# Substitutions at an antibody interface with a Parafrankia excisionase-family protein

The target was a DNA binding domain-containing protein of the excisionase family from Parafrankia, and the sequence used may be a single domain of it. The site comprised two helical stretches and the loop following the first. The binder was an antibody Fv, with VH and VL each numbered sequentially along the chain shown.

Target sequence: MPALASSAVASTSGGHTEPLLTLDEVCSELRITRSTFYDWRLKGLAPKCITLPSRKVRVERSELEAWKAALRDAE

Starting design: VH: QVQLQQSGPELVRPGVSVKISCKGSGYTFTYHTMHWVKQSHAESLEWIGVIAAGRDFINYNQKFKDKATMTVDISSSTAYLELARLTSEDSAIYYCARFLLLLFAFDYWGQGTLVTVSS VL: DIVMTQTPKFLLVSAGDKVTITCKASQSISDKLTWYQQKPGQSPKLLIYYASNRHTGVPDRFTGSGYGTDFTFTISTVQAEDLAVYFCQQGRSLPFTFGGGTKVEIK

The predicted pose of the binder on its target:
Amino acid sequence: MPALASSAVASTSGGHTEPLLTLDEVCSELRITRSTFYDWRLKGLAPKCITLPSRKVRVERSELEAWKAALRDAE
Amino acid sequence: QVQLQQSGPELVRPGVSVKISCKGSGYTFTYHTMHWVKQSHAESLEWIGVIAAGRDFINYNQKFKDKATMTVDISSSTAYLELARLTSEDSAIYYCARFLLLLFAFDYWGQGTLVTVSS
Amino acid sequence: DIVMTQTPKFLLVSAGDKVTITCKASQSISDKLTWYQQKPGQSPKLLIYYASNRHTGVPDRFTGSGYGTDFTFTISTVQAEDLAVYFCQQGRSLPFTFGGGTKVEIK
């Protein structure tokens, strides 16, 4: 379970509310390194990120899914 | 079908500004980065910058940061390049181009907008 | 900025000749090198991405190779329709930079 102390952690009470993804979770799902993710981010090519007050970076599930759809759209 | 349609040619006098448009169609505009490229002559291509409307990202080539301003209008799927205080050195063809992560390349280019600054 | 040195600047060849163009990067760009073709009066067109992969619809006569700093683009048997300026472009670092171009003419 990602750290629930993250400021944008969604409640599990609704069953369809998802927590914000950590960079490690995104990279694991995409099977890429953090180095690759940061390289993409420097060029505007990574999924949109949210920077928390703690300065930690998160990605919304909807943004990751939109980003994936962009890859499929280019086929 | 992906298309990038640019605004028509501009013939202007030195010292004025111009604003070029690039309308993307056939794809989701916010999913991809848009770039601008200057072609001063047949053998000179220069990257101006990148704007990613859906990701709140913009980066300029330092050479152009005082000359060029890039914006987007998401509702019309249109990117803009504004060139300030034009001189004869700004006469060129300006292209918008979509950068595709999967290919790590510009896979679609606009038809180009000729800007001529008369001296 | 990464400087891309493209040679030669100009080639005058006969149909059926082999064309070889090189690009050298001032520092390693790994495989992030792209080749474009620009026919007269047209926009650039993607030919080769990731140094060696042909884009969809690009004929087999166009090939690319290289890694790091030295890259080669080849047209095995040039055809009249290949009259164009060819550009390499590095995608390793912003600002993206282009080679100076190679104008290929067919006699």
């Amino acid at each position: 379970m990602p750290a629930l102390a993250s400021s944008a952690v969604a409640s599990t009470s609704g069953g369809h509310t998802e927590p914000l993804l950590t960079l490690d979770e995104v990279c694991s799902e995409l099977r890429i390194t953090r180095s690759t993710f940061y390289d993409w981010r420097l060029k505007g090519l990574a999924p949109k990120c949210i920077t928390l007050p703690s300065r930690k970076v998160r990605v919304e599930r909807s943004e990751l899914e939109a980003w994936k759809a962009a890859l499929r759209d280019a086929e | 079908q992906v298309q990038l349609q640019q605004s028509g040619p501009e013939l202007v006098r030195p010292g004025v500004s111009v604003k070029i448009s690039c309308k993307g169609s056939g794809y989701t505009f916010t999913y991809h980065t848009m770039h601008w490229v200057k072609q001063s002559h047949a053998e000179s291509l220069e990257w101006i910058g990148v704007i990613a409307a859906g990701r709140d990202f913009i980066n300029y080539n330092q050479k152009f940061k005082d000359k060029a301003t890039m914006t987007v209008d998401i509702s019309s799927s249109t990117a803009y390049l504004e060139l300030a205080r034009l001189t004869s050195e700004d006469s060129a063809i300006y292209y918008c181009a979509r950068f595709l992560l999967l290919l790590f390349a510009f896979d679609y280019w606009g038809q180009g907008t000729l800007v001529t600054v008369s001296s | 900025d990464i400087v891309m040195t493209q040679t030669p600047k100009f080639l005058l060849v006969s149909a059926g000749d082999k064309v070889t163009i090189t690009c050298k990067a001032s520092q390693s760009i790994s495989d992030k090198l792209t080749w474009y073709q620009q026919k007269p009066g047209q926009s650039p067109k993607l030919l080769i991405y990731y140094a060696s992969n042909r884009h969809t619809g690009v004929p087999d006569r166009f090939t690319g190779s290289g890694y790091g700093t030295d890259f080669t683009f080849t047209i095995s048997t040039v055809q009249a329709e290949d009259l164009a300026v060819y550009f390499c472009q590095q995608g390793r670092s912003l600002p993206f930079t282009f080679g100076g171009g190679t104008k290929v003419e067919i006699k």

All structures and binding changes were computed by a model assessing predicted interfaces, and none was measured. Each design was made from, and compared with, the best design so far. Below, binder residues carry a VH or VL label, and unlabelled residues belong to the target.

## The rim of the site and the Gly44 loop

VH Leu102Asp + VL Lys32Arg made the modelled interaction much weaker. VH Leu102 had no consistent partner, and VL Lys32 only grazed Asp39. The variant could not be placed reliably on the target. A carboxylate in the hydrophobic run of CDR-H3 may have been costly, but the earlier contacts did not explain the loss.

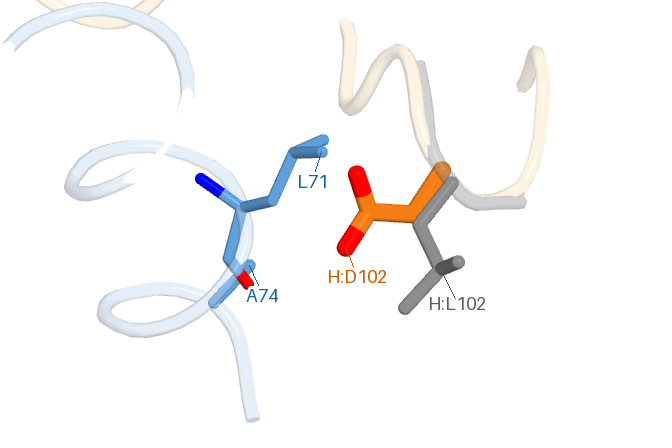
VH Leu102Asp near Leu71 and Ala74, overlaid on the earlier design's pose, with the old side chain gray, the new one orange and target residues blue. In every panel, a dashed line is a polar contact in that particular model; the text counts only contacts that most of the models share.

With VH Thr33Ile, predicted affinity was far lower. The threonine in CDR-H1 had rested against Gly44, and the isoleucine variant had no dependable binding geometry. Glycine lets a partner approach the backbone closely, so a larger side chain may not have fitted, although the lost hydroxyl could also have mattered.

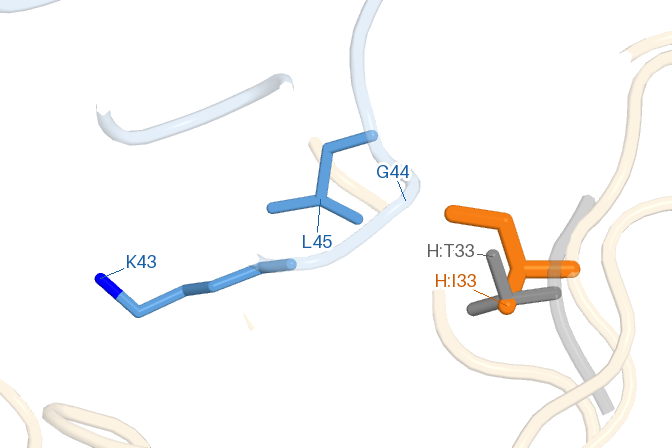
VH Thr33Ile beside Lys43, Gly44 and Leu45.

VH Tyr27Arg + VH Thr33Ile also underperformed badly in silico, and its placement was uncertain. VH Tyr27 had lain at the edge of Asp73, where arginine could in principle form a salt bridge. Any such benefit did not offset the isoleucine, which was already predicted to be damaging alone.

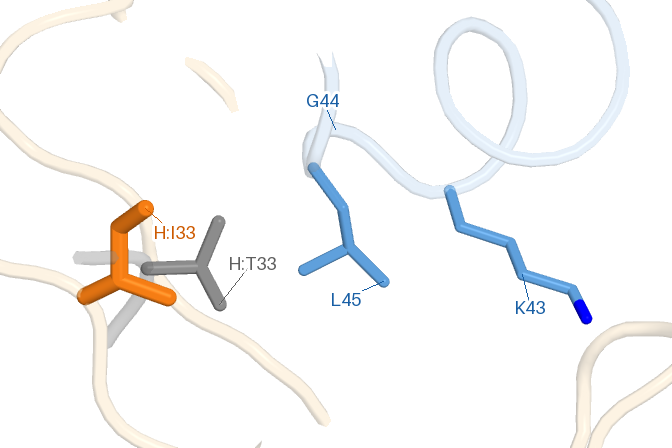
VH Thr33Ile with the loop around Gly44, including Lys43 and Leu45.

The pair VH Tyr31Phe + VH Asp56Thr was predicted to bind much more weakly. VH Tyr31 had covered Ala66, Ala69 and Ala70, while VH Asp56 in CDR-H2 had formed a salt bridge with Lys48. The pair removed a hydroxyl and a complementary charge, and no trustworthy complex emerged to show which mattered.

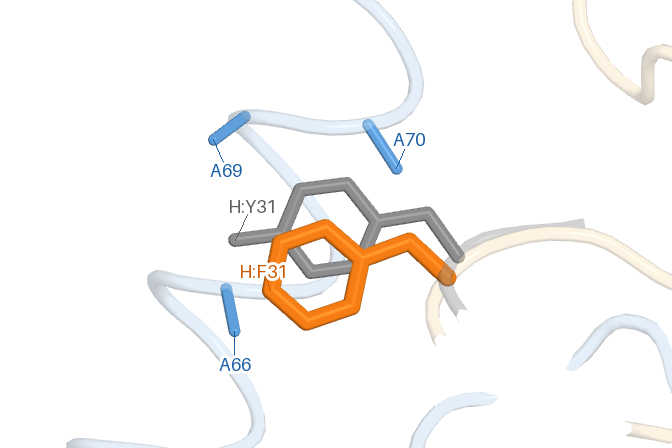
VH Tyr31Phe with Ala66, Ala69 and Ala70.

## The hydrophobic patch and its polar flanks

VH Leu101Val lowered predicted affinity. The leucine in CDR-H3 had nestled among Trp40, Leu45 and Trp67, a hydrophobic patch joining both helices and the loop. The variant's position was unresolved, but valine, shorter and branched nearer the backbone, probably filled this patch less well.

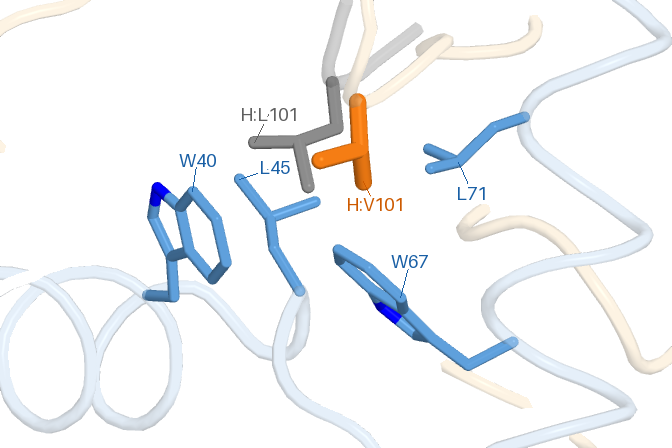
VH Leu101Val among Trp40, Leu45, Trp67 and Leu71.

VH Leu101Phe + VH Phe104Val was predicted to be severely damaging. It enlarged the side chain in that patch and removed a ring that had lain against Lys43 and Leu45. Both residues stayed hydrophobic, suggesting that shape mattered, although no reliable geometry was obtained and their effects could not be separated.

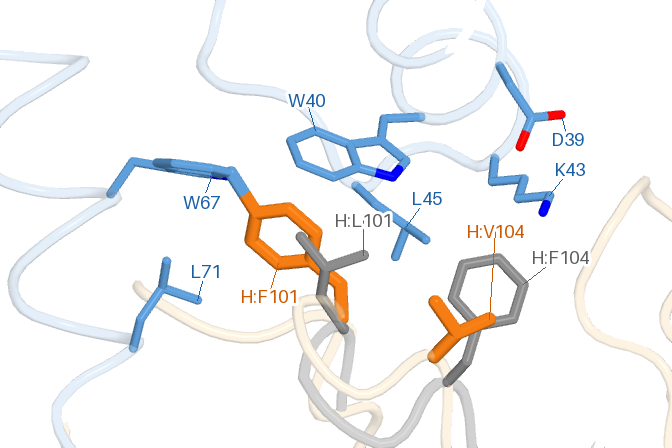
VH Leu101Phe + VH Phe104Val with Asp39, Trp40, Lys43, Leu45, Trp67 and Leu71.

For VH Thr33Tyr + VH Asp56Glu, the modelled interaction became far weaker, and the binding mode was uncertain. Glutamate kept the charge that had paired with Lys48 but lengthened its reach. Tyrosine added bulk opposite Gly44, so crowding was plausible, as with isoleucine, though it was not tested alone.

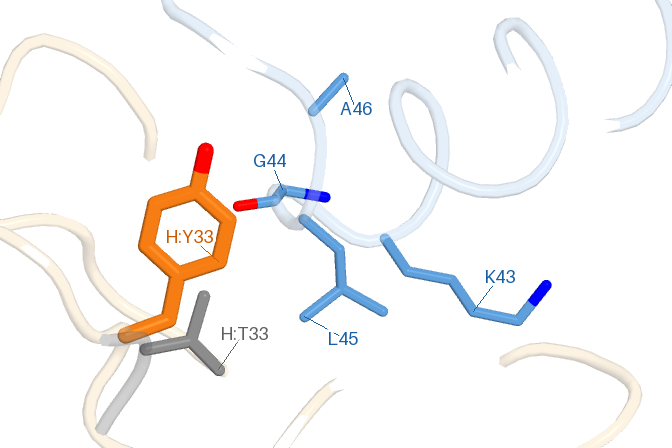
VH Thr33Tyr near Lys43, Gly44, Leu45 and Ala46, overlaid on the earlier design's pose.

VH Arg55Ile + VL Arg92Phe gave much lower predicted affinity. VH Arg55 had hydrogen-bonded to the backbone of Gly44 and Ala46 and leaned on Lys48. VL Arg92 in CDR-L3 had formed a salt bridge with Asp39 and a backbone hydrogen bond to Lys43. Neither replacement offered a polar side chain, which may explain why no convincing complex formed. None of the substitutions to this point was retained.

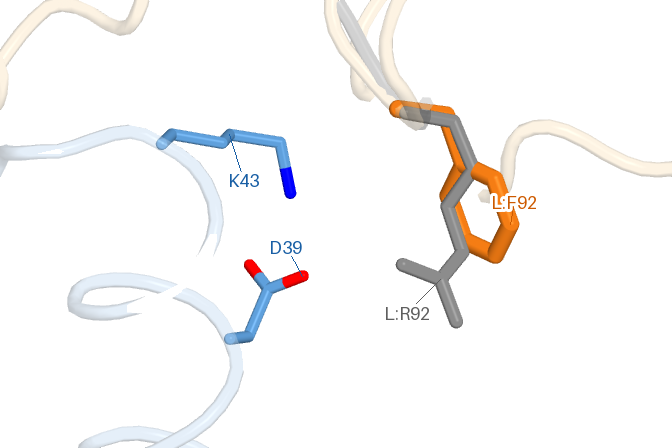
VL Arg92Phe near Asp39 and Lys43, overlaid on the earlier design's pose.

## Asp73, Asp39 and the helical faces

VH Thr28Ser was predicted to bind much more tightly and became the best design so far. Threonine had only brushed Asp73, whereas serine hydrogen-bonded to it through both side-chain and backbone interactions. VH Tyr27 also settled against Asp73, and VH His32 gained contact and a hydrogen bond there. Removing a methyl group while keeping the hydroxyl apparently let CDR-H1 close around the aspartate.

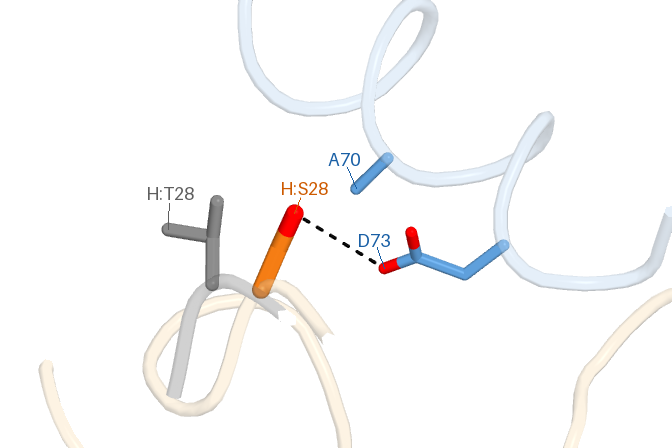
VH Thr28Ser beside Ala70 and Asp73.

On this background, VL Arg92Val underperformed in silico and was dropped. The backbone hydrogen bond to Lys43 survived, but the salt bridge with Asp39 disappeared. VH Tyr31 gained contact with Glu63, and VH Arg98 bonded to the Asp73 backbone. The salt bridge seemed to outweigh these gains and the relief from having a positive charge near Lys43.

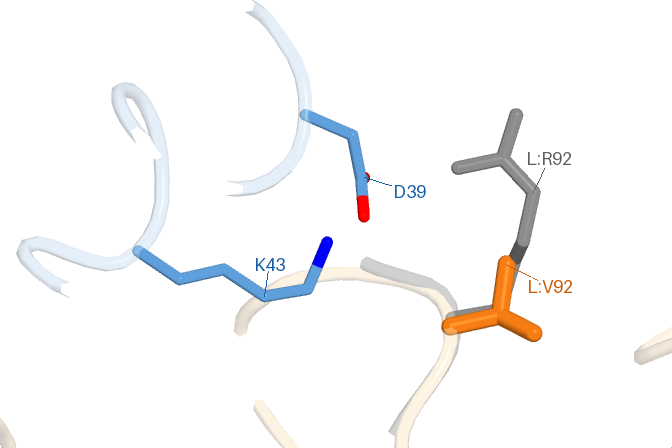
VL Arg92Val with Asp39 and Lys43.

VH Ser28Thr + VL Gly91Val sharply weakened the modelled interaction and was discarded. Restoring threonine removed the serine's hydrogen bonds to Asp73, while VL position 91 remained marginal to Lys43. VH Tyr27 lost Asp73, and VH Tyr31 moved from Ala66 and Trp67 to Asp73. New contacts of VH Leu101 with Leu71 and VH Leu102 with Glu75 did not compensate. The reversal fitted the earlier serine result, although the valine may have contributed.

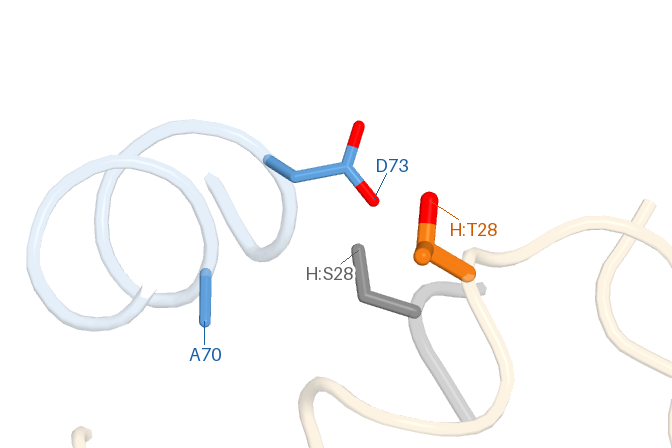
VH Ser28Thr beside Ala70 and Asp73.

With VH Tyr31Leu, predicted affinity fell steeply. In the best design so far, the tyrosine lay across Ala66, Trp67 and Ala70, where small alanines leave room for a broad ring. The leucine variant could not be positioned with confidence. Since the phenylalanine-containing design had also fared poorly, both the ring and its hydroxyl may have been useful.

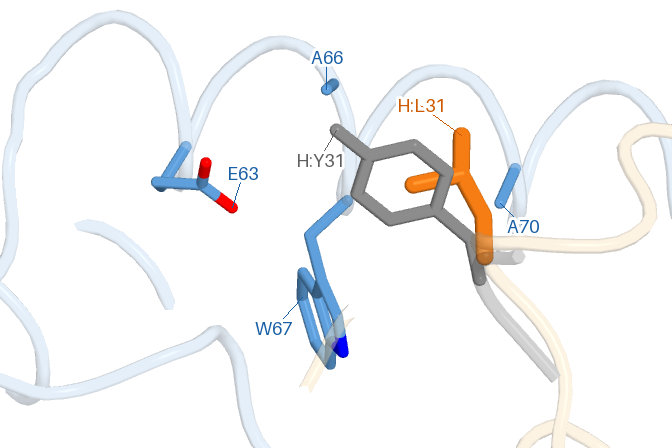
VH Tyr31Leu with Glu63, Ala66, Trp67 and Ala70.

VH Ser28Ala + VH Leu101Lys was predicted to bind far more weakly and lacked a well-defined pose. Alanine removed the hydroxyl facing Asp73, and lysine put a charge where leucine had met Trp40, Leu45 and Trp67. Either could have been responsible, so VH Thr28Ser remained the only substitution retained.

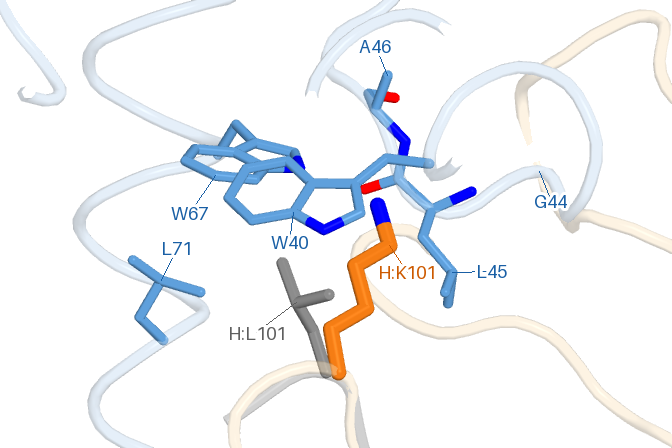
VH Leu101Lys near Trp40, Gly44, Leu45, Ala46, Trp67 and Leu71, overlaid on the earlier design's pose.

## Nonpolar contacts around Ala74, Lys43 and Trp67

VH Leu100Ile + VL Ser93Val was predicted to be advantageous, and both substitutions were carried forward. Leucine had touched only Ala74, whereas isoleucine also reached Asp73. VH His32 gained contact with Ala70, and VH Arg98 hydrogen-bonded to the Asp73 backbone. VL position 93 skimmed Lys43 both before and after. The contacts pointed to isoleucine's different branching as the cause, but neither substitution was tested alone.

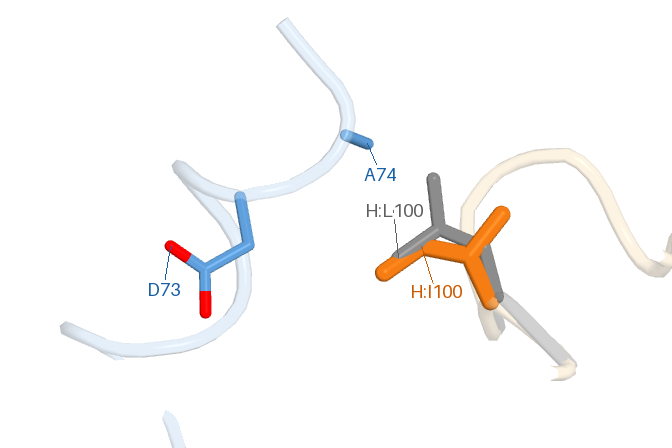
VH Leu100Ile beside Asp73 and Ala74.

VL Phe96Tyr was predicted to be tolerated, with about the same affinity, and was not adopted. Both rings lay against Lys43, whose long aliphatic stem suits an aromatic partner. The added hydroxyl made no new interaction with the target.

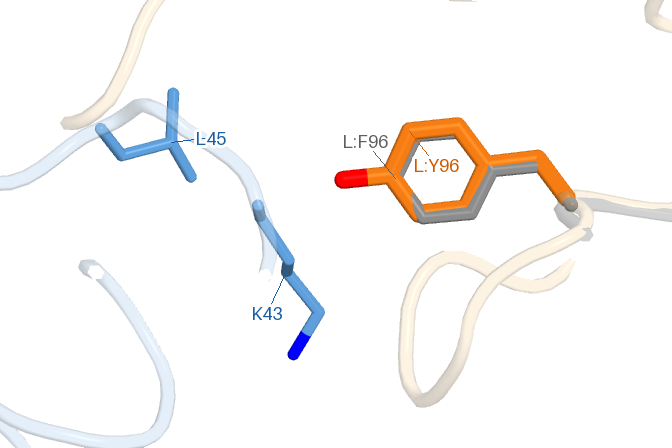
VL Phe96Tyr with Lys43 and Leu45.

After VH Phe57Leu + VH Ile100Leu, the modelled interaction was much weaker, and the pair was set aside. VH Phe57 had spanned Leu42, Lys43 and Gly44, but the smaller leucine missed Lys43. Leucine at VH position 100 kept only Ala74. VH Tyr27 also lost its contact with Asp73, and VH Ser28 lost a hydrogen bond to it. Both sides of the site thus loosened, and neither substitution could be blamed alone.

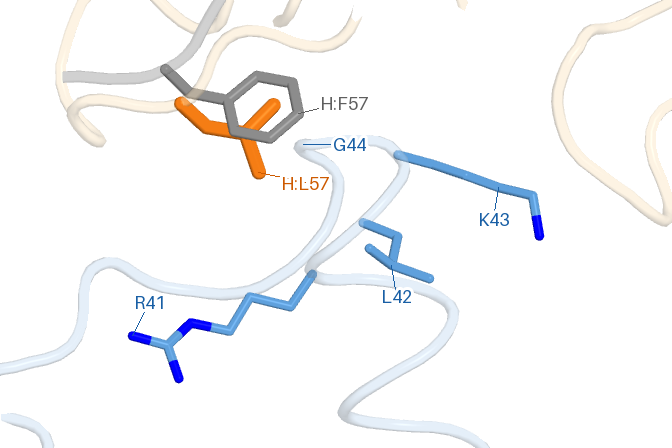
VH Phe57Leu with Arg41, Leu42, Lys43 and Gly44.

VH Leu101Phe underperformed by a wide margin in silico and was not kept. The ring retained Trp40, Leu45 and Trp67 and added Leu71, but VH Tyr27 lost Asp73 and VH Tyr31 lost Trp67. The extra bulk may have displaced CDR-H1 from the helix. Together with the valine result, this suggested that leucine's size and shape suited the patch.

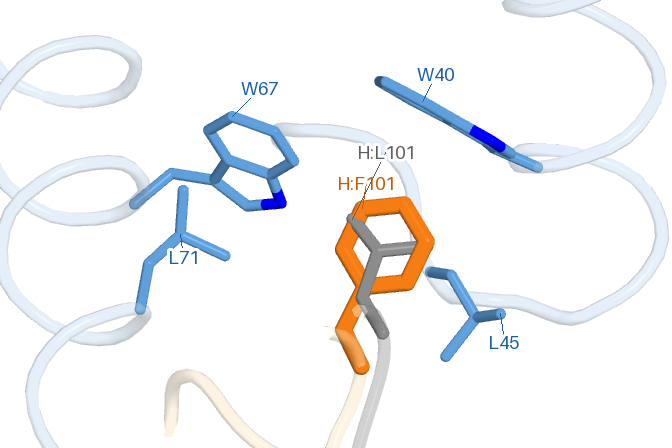
VH Leu101Phe among Trp40, Leu45, Trp67 and Leu71.

## What the target asks of a binder

The best design overall carried VH Thr28Ser + VH Leu100Ile + VL Ser93Val. It was predicted to bind much more tightly than the starting design, although its modelled interface was only moderately confident.

Final design: VH: QVQLQQSGPELVRPGVSVKISCKGSGYSFTYHTMHWVKQSHAESLEWIGVIAAGRDFINYNQKFKDKATMTVDISSSTAYLELARLTSEDSAIYYCARFILLLFAFDYWGQGTLVTVSS VL: DIVMTQTPKFLLVSAGDKVTITCKASQSISDKLTWYQQKPGQSPKLLIYYASNRHTGVPDRFTGSGYGTDFTFTISTVQAEDLAVYFCQQGRVLPFTFGGGTKVEIK

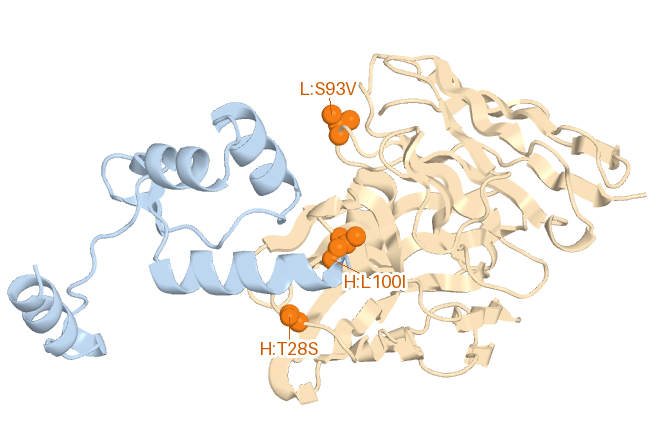
The whole final complex, with the target pale blue, the binder pale orange and side chains that differ from the start as orange spheres.

At Asp73, the predictions favored a small hydrogen-bonding side chain, VH Ser28, supported by VH Tyr27, VH His32 and VH Arg98. Beside it they favored VH Ile100, with the caveat that it arrived together with VL Val93. The patch of Trp40, Leu45 and Trp67 was best served by the medium-sized aliphatic VH Leu101, and the neighboring helical face by VH Tyr31.

Along the loop, the favored arrangement placed compact VH Thr33 against Gly44, VH Arg55 at the Ala46 backbone, and the rings of VH Phe57, VH Phe99 and VH Phe104 over the stretch from Leu42 to Leu45. Of these, only VH Thr33 was varied alone. Asp39 was best paired with the positive charge of VL Arg92, while VL position 96 accepted phenylalanine or tyrosine against Lys43.

The predictions argued against added bulk opposite Gly44, a smaller or larger residue at VH position 101, leucine in place of VH Tyr31, and loss of the Asp39 salt bridge. Less directly, they disfavored charges in the hydrophobic run of CDR-H3. New contacts were not sufficient in themselves, since designs that gained them while loosening the hold of CDR-H1 on Asp73 were predicted to bind more weakly.